Q: What surface does the binder cover on its target, the divalent-cation tolerance protein CutA?

A: It covers a patch made of strands, loops and the edges of helices. Tyrosine, tryptophan and valine side chains lie there among polar residues and a good many aspartates and glutamates.

Q: The target sequence is: MAEILTVLTTTGSQEEAQTLAAGAIERRVAACAQISGPVTSVYRWEGTVQTDAEWQVLFKTSGQRYEALETYLREAHSYDVPEIVATEVVRGSADYLRWVAEETRPAQPS

The binder is a nanobody, and its starting sequence is: QVQLQESGGGLVQAGGSLRLSCAASGRTDSVYGMGWFRQAPGKEREFVATISWKKGITYYTDSVKGRFTISRDNAKNTVYLQMNSLKPDDTAVYYCAASGNAFFPSASPNKYDYWGQGTQVTVSS

The two are predicted to dock like this:
Amino acid sequence: MAEILTVLTTTGSQEEAQTLAAGAIERRVAACAQISGPVTSVYRWEGTVQTDAEWQVLFKTSGQRYEALETYLREAHSYDVPEIVATEVVRGSADYLRWVAEETRPAQPS
Amino acid sequence: QVQLQESGGGLVQAGGSLRLSCAASGRTDSVYGMGWFRQAPGKEREFVATISWKKGITYYTDSVKGRFTISRDNAKNTVYLQMNSLKPDDTAVYYCAASGNAFFPSASPNKYDYWGQGTQVTVSS
């Protein structure tokens, strides 16, 4: 049974969200990336409450590819401290989960 | 505690080019990135371009994409805006801005803590 994860990140623009999504698919570190937004983010930074518009990118990937996805996001994401948070998929439709596993296999075995 | 100084504005004919510079001084180790905004008379301040400081990742407003290029020189704590194929609609005061927020870049002026005094760019037809 292959481990499947959803991984969430947020960006400061729709353009960046699209760039991160496309790059993850091209590299086969995610099978799918869904972009939503704008969302209102409320948080404290250096003692002051901030309210910002942000865009969410939700990736579907396999546990085997998570480290590659995180590495890609750390390099490509413009934030110094990007949100990269994984949640385990405990149940899903079998054909969909199989597709996620298949689309995240590395493109070229040695 | 960060001071920003713009330079390079001026008068140019449509189709021409200008290069703006913005030098940062002071506590520049607290800067996460820089950007350019512009304000034409009677209009609200508009996002133009932004660059993250550490990674050099850039974003642009749609109306300047393909014509303007933002870049940085970290050794000089300076960002540049190369403006090509200028149009009369690009006429504005251009402001350099810097952010002390680790969640950068952003098109929102609220993310920018430090602002320059502005430099005039005028594009004649």
């Amino acid at each position: 049974m292959a481990e499947i994860l959803t991984v969430l990140t947020t960006t400061g623009s729709q353009e960046e969200a699209q760039t991160l999504a496309a790059g993850a698919i091209e590299r086969r570190v995610a099978a799918c990336a869904q972009i939503s937004g704008p969302v209102t983010s409320v948080y404290r930074w250096e003692g002051t409450v901030q309210t910002d518009a942000e865009w969410q990118v939700l990736f579907k990937t396999s546990g085997q590819r998570y480290e590659a996805l995180e590495t890609y996001l750390r390099e490509a994401h413009s934030y110094d401290v990007p949100e990269i948070v994984a949640t385990e998929v405990v149940r899903g439709s079998a054909d969909y989960l199989r597709w996620v596993a298949e689309e995240t296999r590395p493109a070229q075995p040695s | 505690q960060v001071q920003l100084q713009e330079s390079g504005g001026g008068l140019v004919q449509a189709g021409g080019s200008l290069r703006l510079s913005c030098a940062a001084s002071g506590r520049t180790d607290s800067v996460y990135g820089m950007g350019w905004f512009r304000q034409a008379p009677g209009k609200e301040r508009e996002f133009v371009a932004t660059i993250s400081w550490k990674k050099g990742i850039t974003y642009y407003t749609d109306s300047v994409k393909g014509r303007f290029t933002i870049s940085r020189d970290n050794a000089k704590n300076t960002v540049y805006l190369q403006m090509n194929s200028l149009k009369p609609d690009d006429t504005a005061v251009y402001y350099c801005a810097a952010s002390g927020n680790a969640f950068f870049p952003s098109a929102s002026p609220n993310k920018y803590d430090y602002w320059g005094q502005g430099t005039q760019v005028t594009v004649s037809s």

How should I read the comparisons?

A: The structures and binding effects described here are all computed predictions, and none is an experimental measurement. Each design is built on and compared with the best so far, called the reference. Changes are always in the binder, and numbering runs sequentially along each chain, without an antibody scheme.

Q: What does F103H, in CDR3, do?

A: The starting design has no reliable placement on CutA, so F103 has no contacts to describe. The change is predicted to be tolerated, ranking about level with the start, which remains the reference. The histidine version cannot be placed with confidence either, so the tie says little about what this position needs.

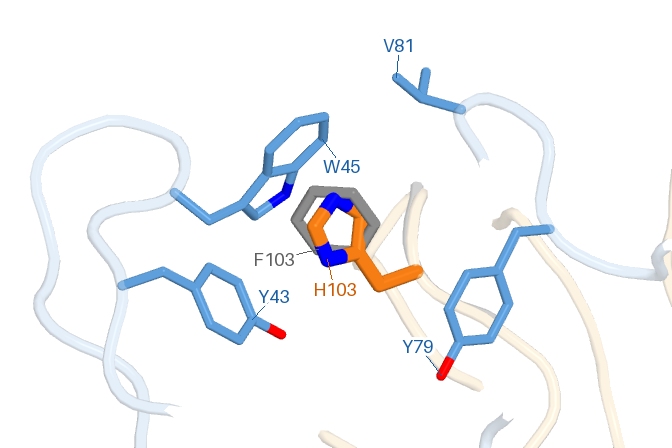
F103H is shown with the old side chain in gray, the new one in orange, and target residues Y43, W45, Y79 and V81 in blue. Here and below, any dashes link polar atoms that lie close in one sampled model; only those that persist from model to model count as bonds in the text.

Q: And N101E, in the same loop?

A: The partners of N101 are likewise unknown at this stage. The design ranks lower and is dropped. An added negative charge may be unwelcome near an acidic surface, but with the binding mode still unresolved, that is only a guess.

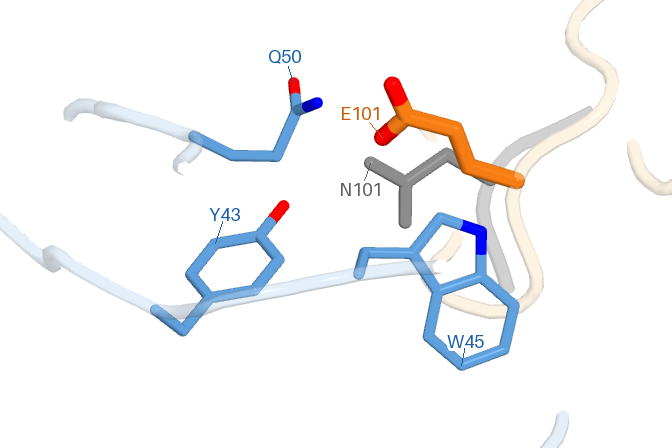
N101E is shown with target residues Y43, W45 and Q50.

Q: What about A102D, one residue along?

A: A102 has no dependable contacts, and replacing it with aspartate is computed to be unfavorable. The nanobody's position stays uncertain. Charge repulsion is again possible, though no contact demonstrates it.

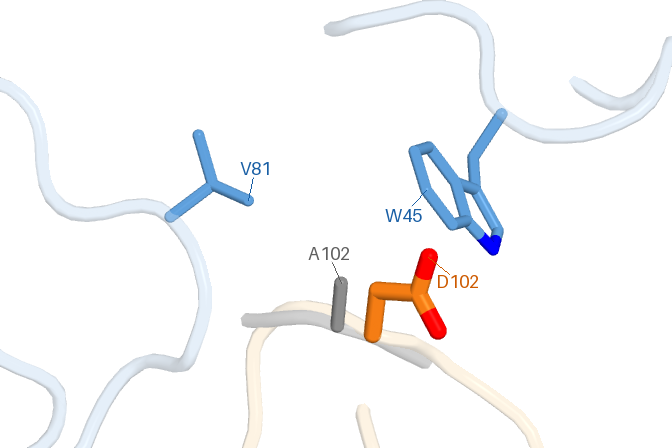
A102D is shown with target residues W45 and V81.

Q: How does N101W fare?

A: This swaps the same unplaced asparagine for a large aromatic residue, and it underperforms in silico. No trustworthy complex emerges. Glutamate and tryptophan both rank below asparagine, so charge alone cannot account for the preference here.

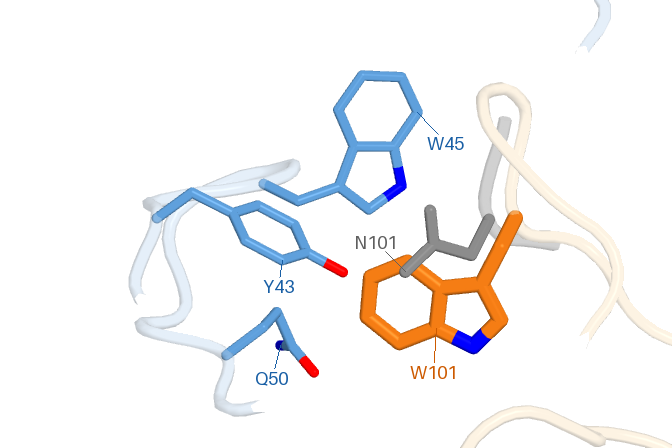
N101W is shown with target residues Y43, W45 and Q50.

Q: What happens with K54G+Y59L, in CDR2?

A: Neither the binder's K54 nor its Y59 can be assigned a partner in the starting design. The pair ranks lower, so the start is still the reference. The docking remains ambiguous, and the effect of removing the lysine cannot be separated from that of replacing the tyrosine.

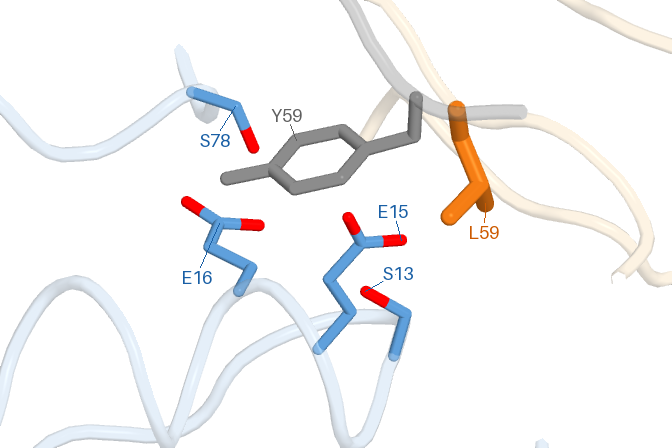
Y59L is shown with target residues S13, E15, E16 and S78.

Q: And A102P, back in CDR3?

A: The alanine, as before, has no defined contacts. With proline the modelled interface improves, and this design becomes the reference. The nanobody now takes up a credible position, with P102 resting against target W45 and its backbone hydrogen-bonded to the backbone of target D80 and V81. Proline restricts the shapes a loop can adopt, so it may hold CDR3 in one suited to that pairing, which neither alanine nor aspartate would enforce.

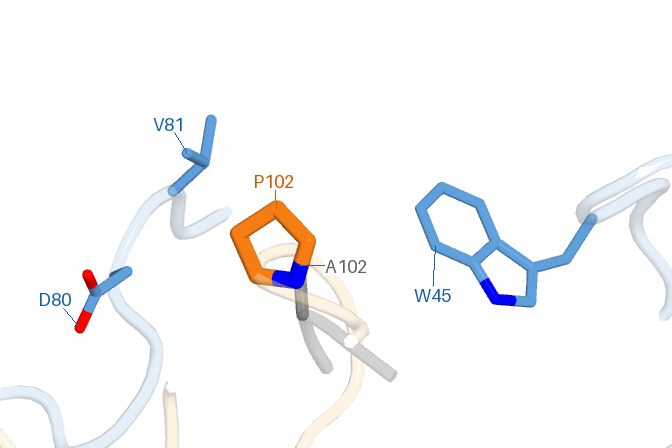
A102P is shown with target residues W45, D80 and V81.

Q: What comes of P105F?

A: P105, also in CDR3, lies against target Y79. The change is predicted to be advantageous and is carried forward. F105 keeps the same partner, and the binder's neighboring F104 now reaches target Y79 too. The aromatic ring probably offers the tyrosine a broader surface, and removing this proline may let the loop settle more closely around it.

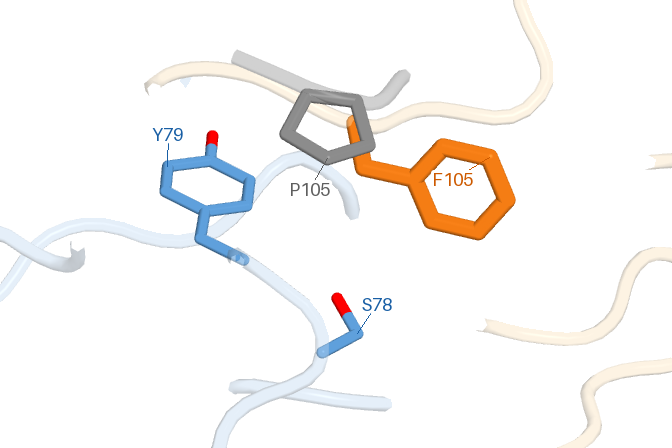
P105F is shown with target residues S78 and Y79.

Q: How about F104R?

A: F104 sits mid-CDR3, touching target Y43, D52, E54 and Y79. Arginine is predicted to be tolerated, with no clear gain, so the reference keeps phenylalanine. R104 lies along target Y43, E54 and Y79 and forms salt bridges with D52 and E54. Those may just repay the loss of the ring and the cost of taking a charge out of water.

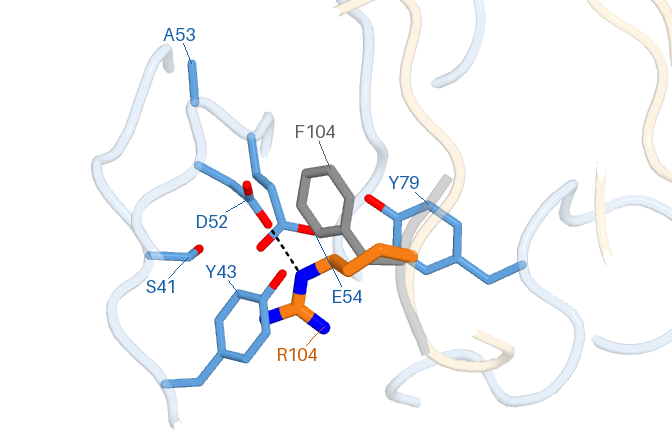
F104R is shown with target residues Y43, D52, E54 and Y79.

Q: And lysine there, F104K?

A: It replaces the same phenylalanine among the target's tyrosines and acids, and the ranking is essentially unchanged. The reference stays. K104 contacts target Y43, E54 and Y79, making a salt bridge with E54. The site seems to accept either a phenyl ring or a long chain with a positive tip.

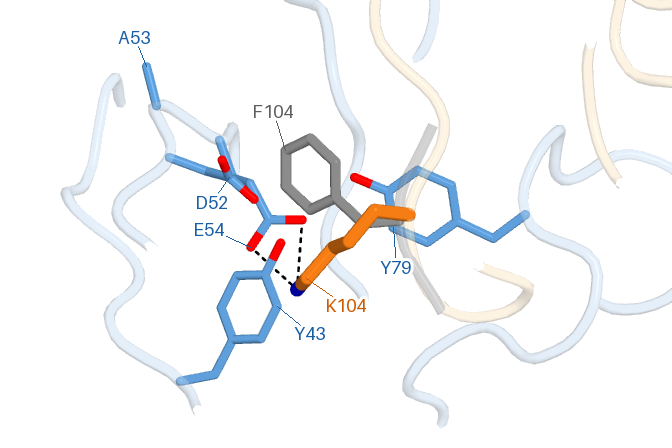
F104K is shown with target residues Y43, D52, E54 and Y79.

Q: What does I57Q do?

A: I57, in CDR2, leans on target A76 and S78, where a helix gives way to a loop. Glutamine is predicted to be severely damaging, and the nanobody can no longer be placed reliably. A nonpolar contact here may anchor CDR2, whereas an amide would need hydrogen-bond partners to make up for being buried.

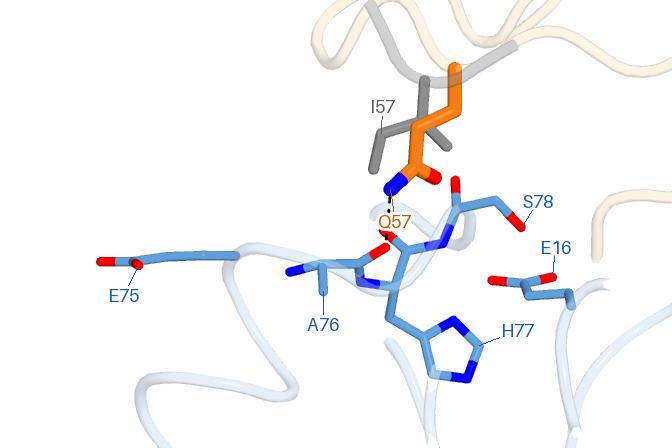
I57Q is shown with target residues E16, A76, H77 and S78.

Q: What about S52L+G100Q?

A: The binder's S52, in CDR2, touches target S78, while G100, in CDR3, only grazes target W45. The design ranks far lower and loses its well-defined binding mode. Both changes enlarge small residues close to the target, so crowding is plausible, but this pair alone cannot show which is responsible.

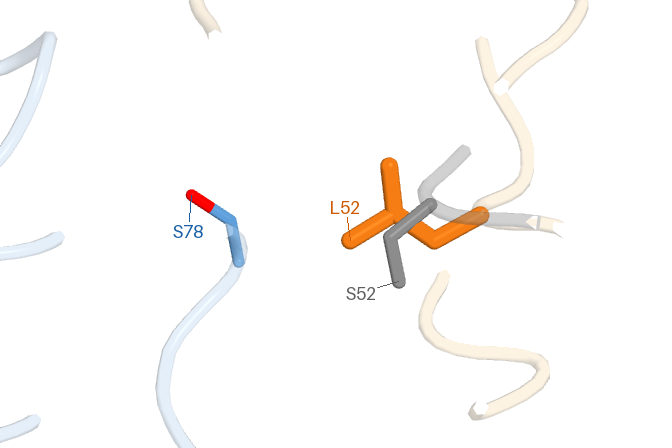
S52L is shown with target residue S78.

Q: How does P102W compare?

A: P102 meets target W45 and pairs with the backbone of target D80 and V81. With tryptophan the modelled interface deteriorates sharply. W102 touches target W45 and V81 and keeps the backbone bond to D80, but loses that to V81. Binder F103 trades target V81 for Y43, and binder F104 comes away from target Y43 and Y79. A bulky residue without proline's constraint appears to displace its neighbors.

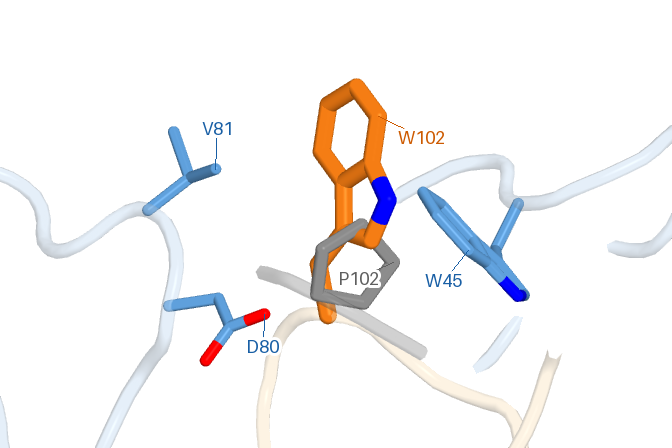
P102W is shown with target residues W45, D80 and V81.

Q: And S52L by itself?

A: The binder's serine lies against target S78. Leucine alone is computed to be strongly unfavorable, again leaving the complex without a dependable arrangement. A large loss therefore does not require G100Q, whose own effect remains unknown. There is probably too little room for leucine at this spot.

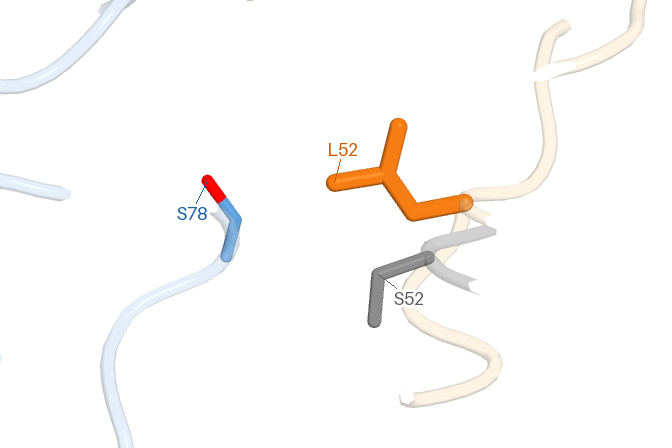
S52L is shown on its own with target residue S78.

Q: What happens with I57F+A107R?

A: I57 contacts target A76 and S78, while A107, in CDR3, has no consistent partner. The pair outperforms the reference in silico, and both changes are kept. F57 covers target H77 as well as A76 and S78, and R107 hydrogen-bonds to target S13. Binder K111 gains a hydrogen bond to the backbone of target T51 but stops resting against D52. Also lost are the contact of binder Y59 with target E16 and the salt bridge of binder K65 with target E15. The broader ring, the new polar contacts or both may outweigh those losses, but neither change can be credited separately.

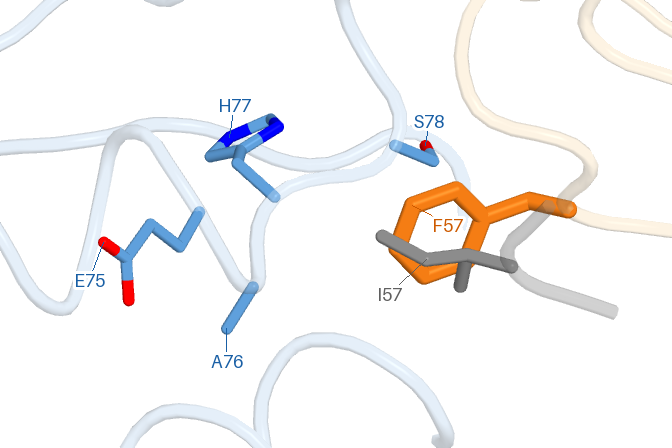
I57F is shown with target residues E75, A76, H77 and S78.

Q: What is the prediction for F103D?

A: In the current reference, F103 nestles against target W45 and V81. Aspartate ranks far lower, and the nanobody's placement becomes uncertain. A short, charged side chain is presumably a poor substitute for a ring on this hydrophobic patch.

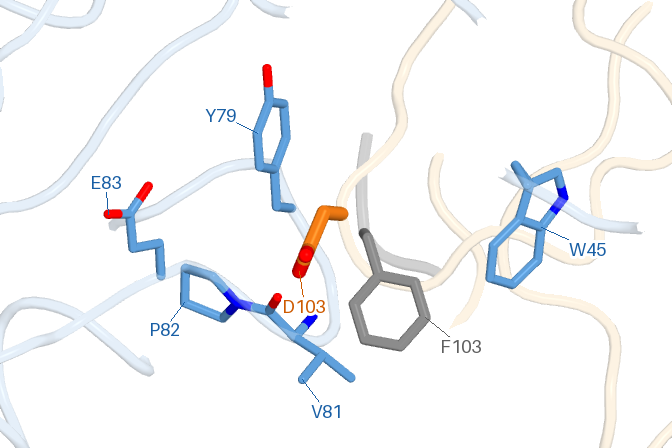
F103D is shown with target residues W45, Y79, V81, P82 and E83.

Q: And for N101Q+F104W?

A: N101 touches target W45, and F104 touches target Y43, D52, E54 and Y79. Together the changes are predicted to be highly damaging. Q101 still meets target W45, while W104 keeps the tyrosines but loses the acids. Binder K111 moves its hydrogen bond from the backbone of target T51 to target Y43. The larger ring may fit badly, although the longer amide could also be to blame.

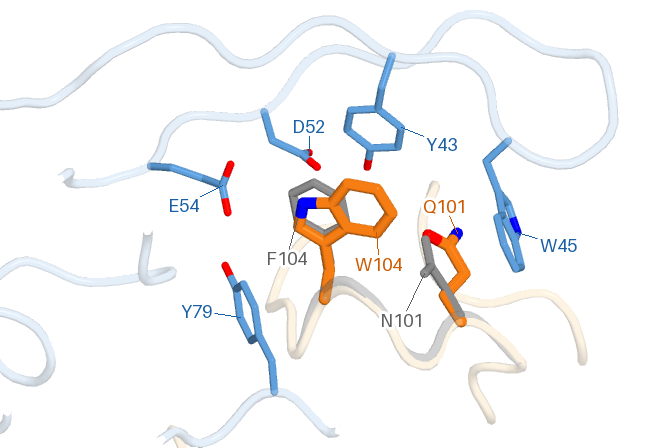
N101Q+F104W is shown with target residues Y43, W45, D52, E54 and Y79.

Q: What about F103N?

A: This removes the ring that lies against target W45 and V81, and the design underperforms in silico by a wide margin. No convincing complex remains. Since asparagine is neutral, the problem it shares with aspartate is probably lost hydrophobic contact. The earlier tie with histidine comes from a design already lacking a defined placement, so it does not show that histidine would serve here.

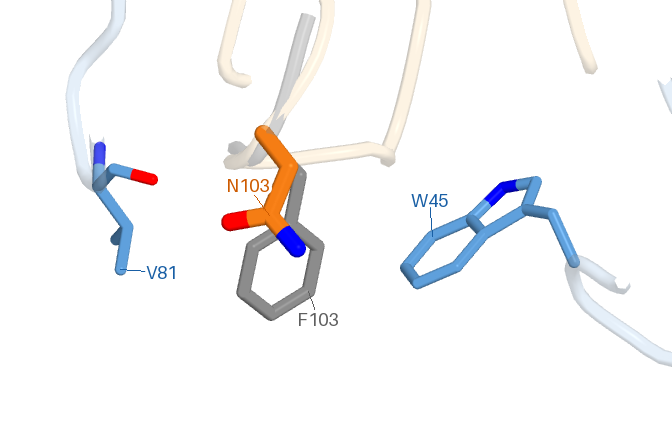
F103N is shown with target residues W45 and V81.

Q: How does F104R do on the present reference?

A: F104 still contacts target Y43, D52, E54 and Y79. This time arginine is computed to be favorable, and it joins the reference. R104 runs alongside target Y43, E54 and Y79 and forms salt bridges with D52 and E54, a reasonable match for a site both aromatic and acidic. These are the same contacts as in the earlier tie, so they do not explain the difference. The background now includes I57F+A107R, which may subtly alter how the loop sits.

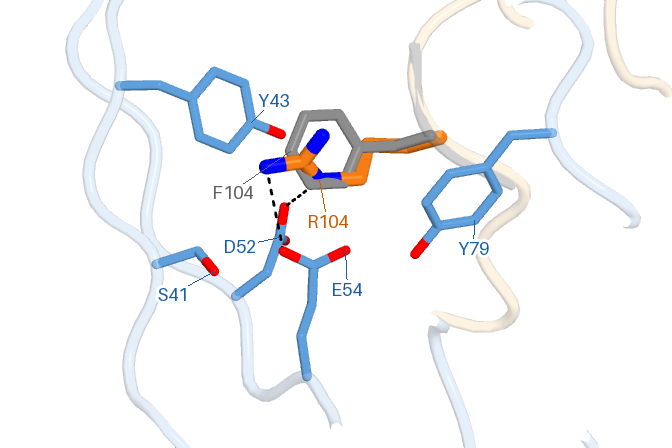
F104R is shown with target residues S41, Y43, D52, E54 and Y79.

Q: What does G33T+K54R do?

A: G33, in CDR1, has no persistent contact with the target, and the binder's K54 just brushes target D80. The pair is predicted to be tolerated without a clear benefit and is not kept. T33 finds no regular partner, and R54 only skims target D80, which may be why so little changes.

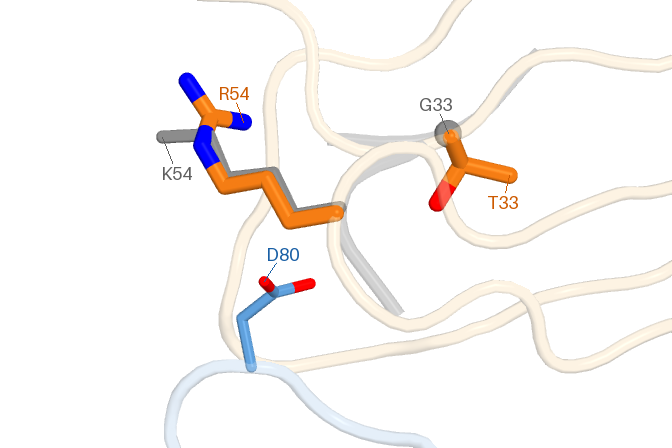
G33T+K54R is shown with target residue D80.

Q: Where does that leave the nanobody?

A: The best design overall is I57F+A102P+F104R+P105F+A107R. It ranks far higher than the start and has a confidently predicted interface.

Its sequence is: QVQLQESGGGLVQAGGSLRLSCAASGRTDSVYGMGWFRQAPGKEREFVATISWKKGFTYYTDSVKGRFTISRDNAKNTVYLQMNSLKPDDTAVYYCAASGNPFRFSRSPNKYDYWGQGTQVTVSS

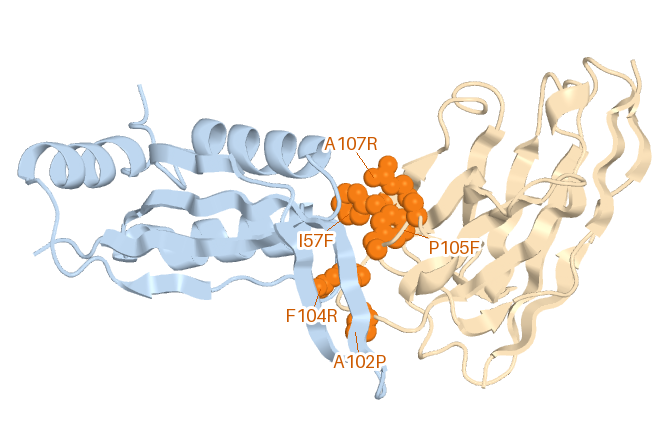
The whole final complex is shown with the target in pale blue, the binder in pale orange, and side chains that differ from the start as orange spheres.

Q: What does this target want from a binder?

A: The predictions favor a CDR3 fitted to the target's aromatic residues. Binder N101, P102 and F103 gather around target W45, with P102 and F103 also covering V81. Position 102 does best with proline, its backbone paired with target D80 and V81, and position 103 with a hydrophobic ring. Phenylalanine suits position 105, against target S78 and Y79. At 104, arginine engages both the target's tyrosines and its D52 and E54, though its advantage appears only with I57F+A107R present.

In CDR2, the predictions favor a small residue at 52 and a nonpolar one at 57, over target A76, H77 and S78. Other contacts in the final model are untested by any change. Binder K55 hydrogen-bonds to the backbone of target R74, H77 and Y79, binder Y32 touches target D80, and binder K111 engages target Q50, T51 and D52. Binder D113 lies near the like-charged target E46, a possible liability. The bond from binder R107 to target S13 is not among the final contacts, so its value is uncertain.

The predictions argue against small polar residues at binder position 103, glutamine at 57, leucine at 52, and aspartate or tryptophan at 102. No design replacing N101 ranks as high as its reference, either. Although the surface is acidic, added positive charge does not reliably raise predicted affinity, and it seems most useful where the side chain also preserves close contact with the target's rings.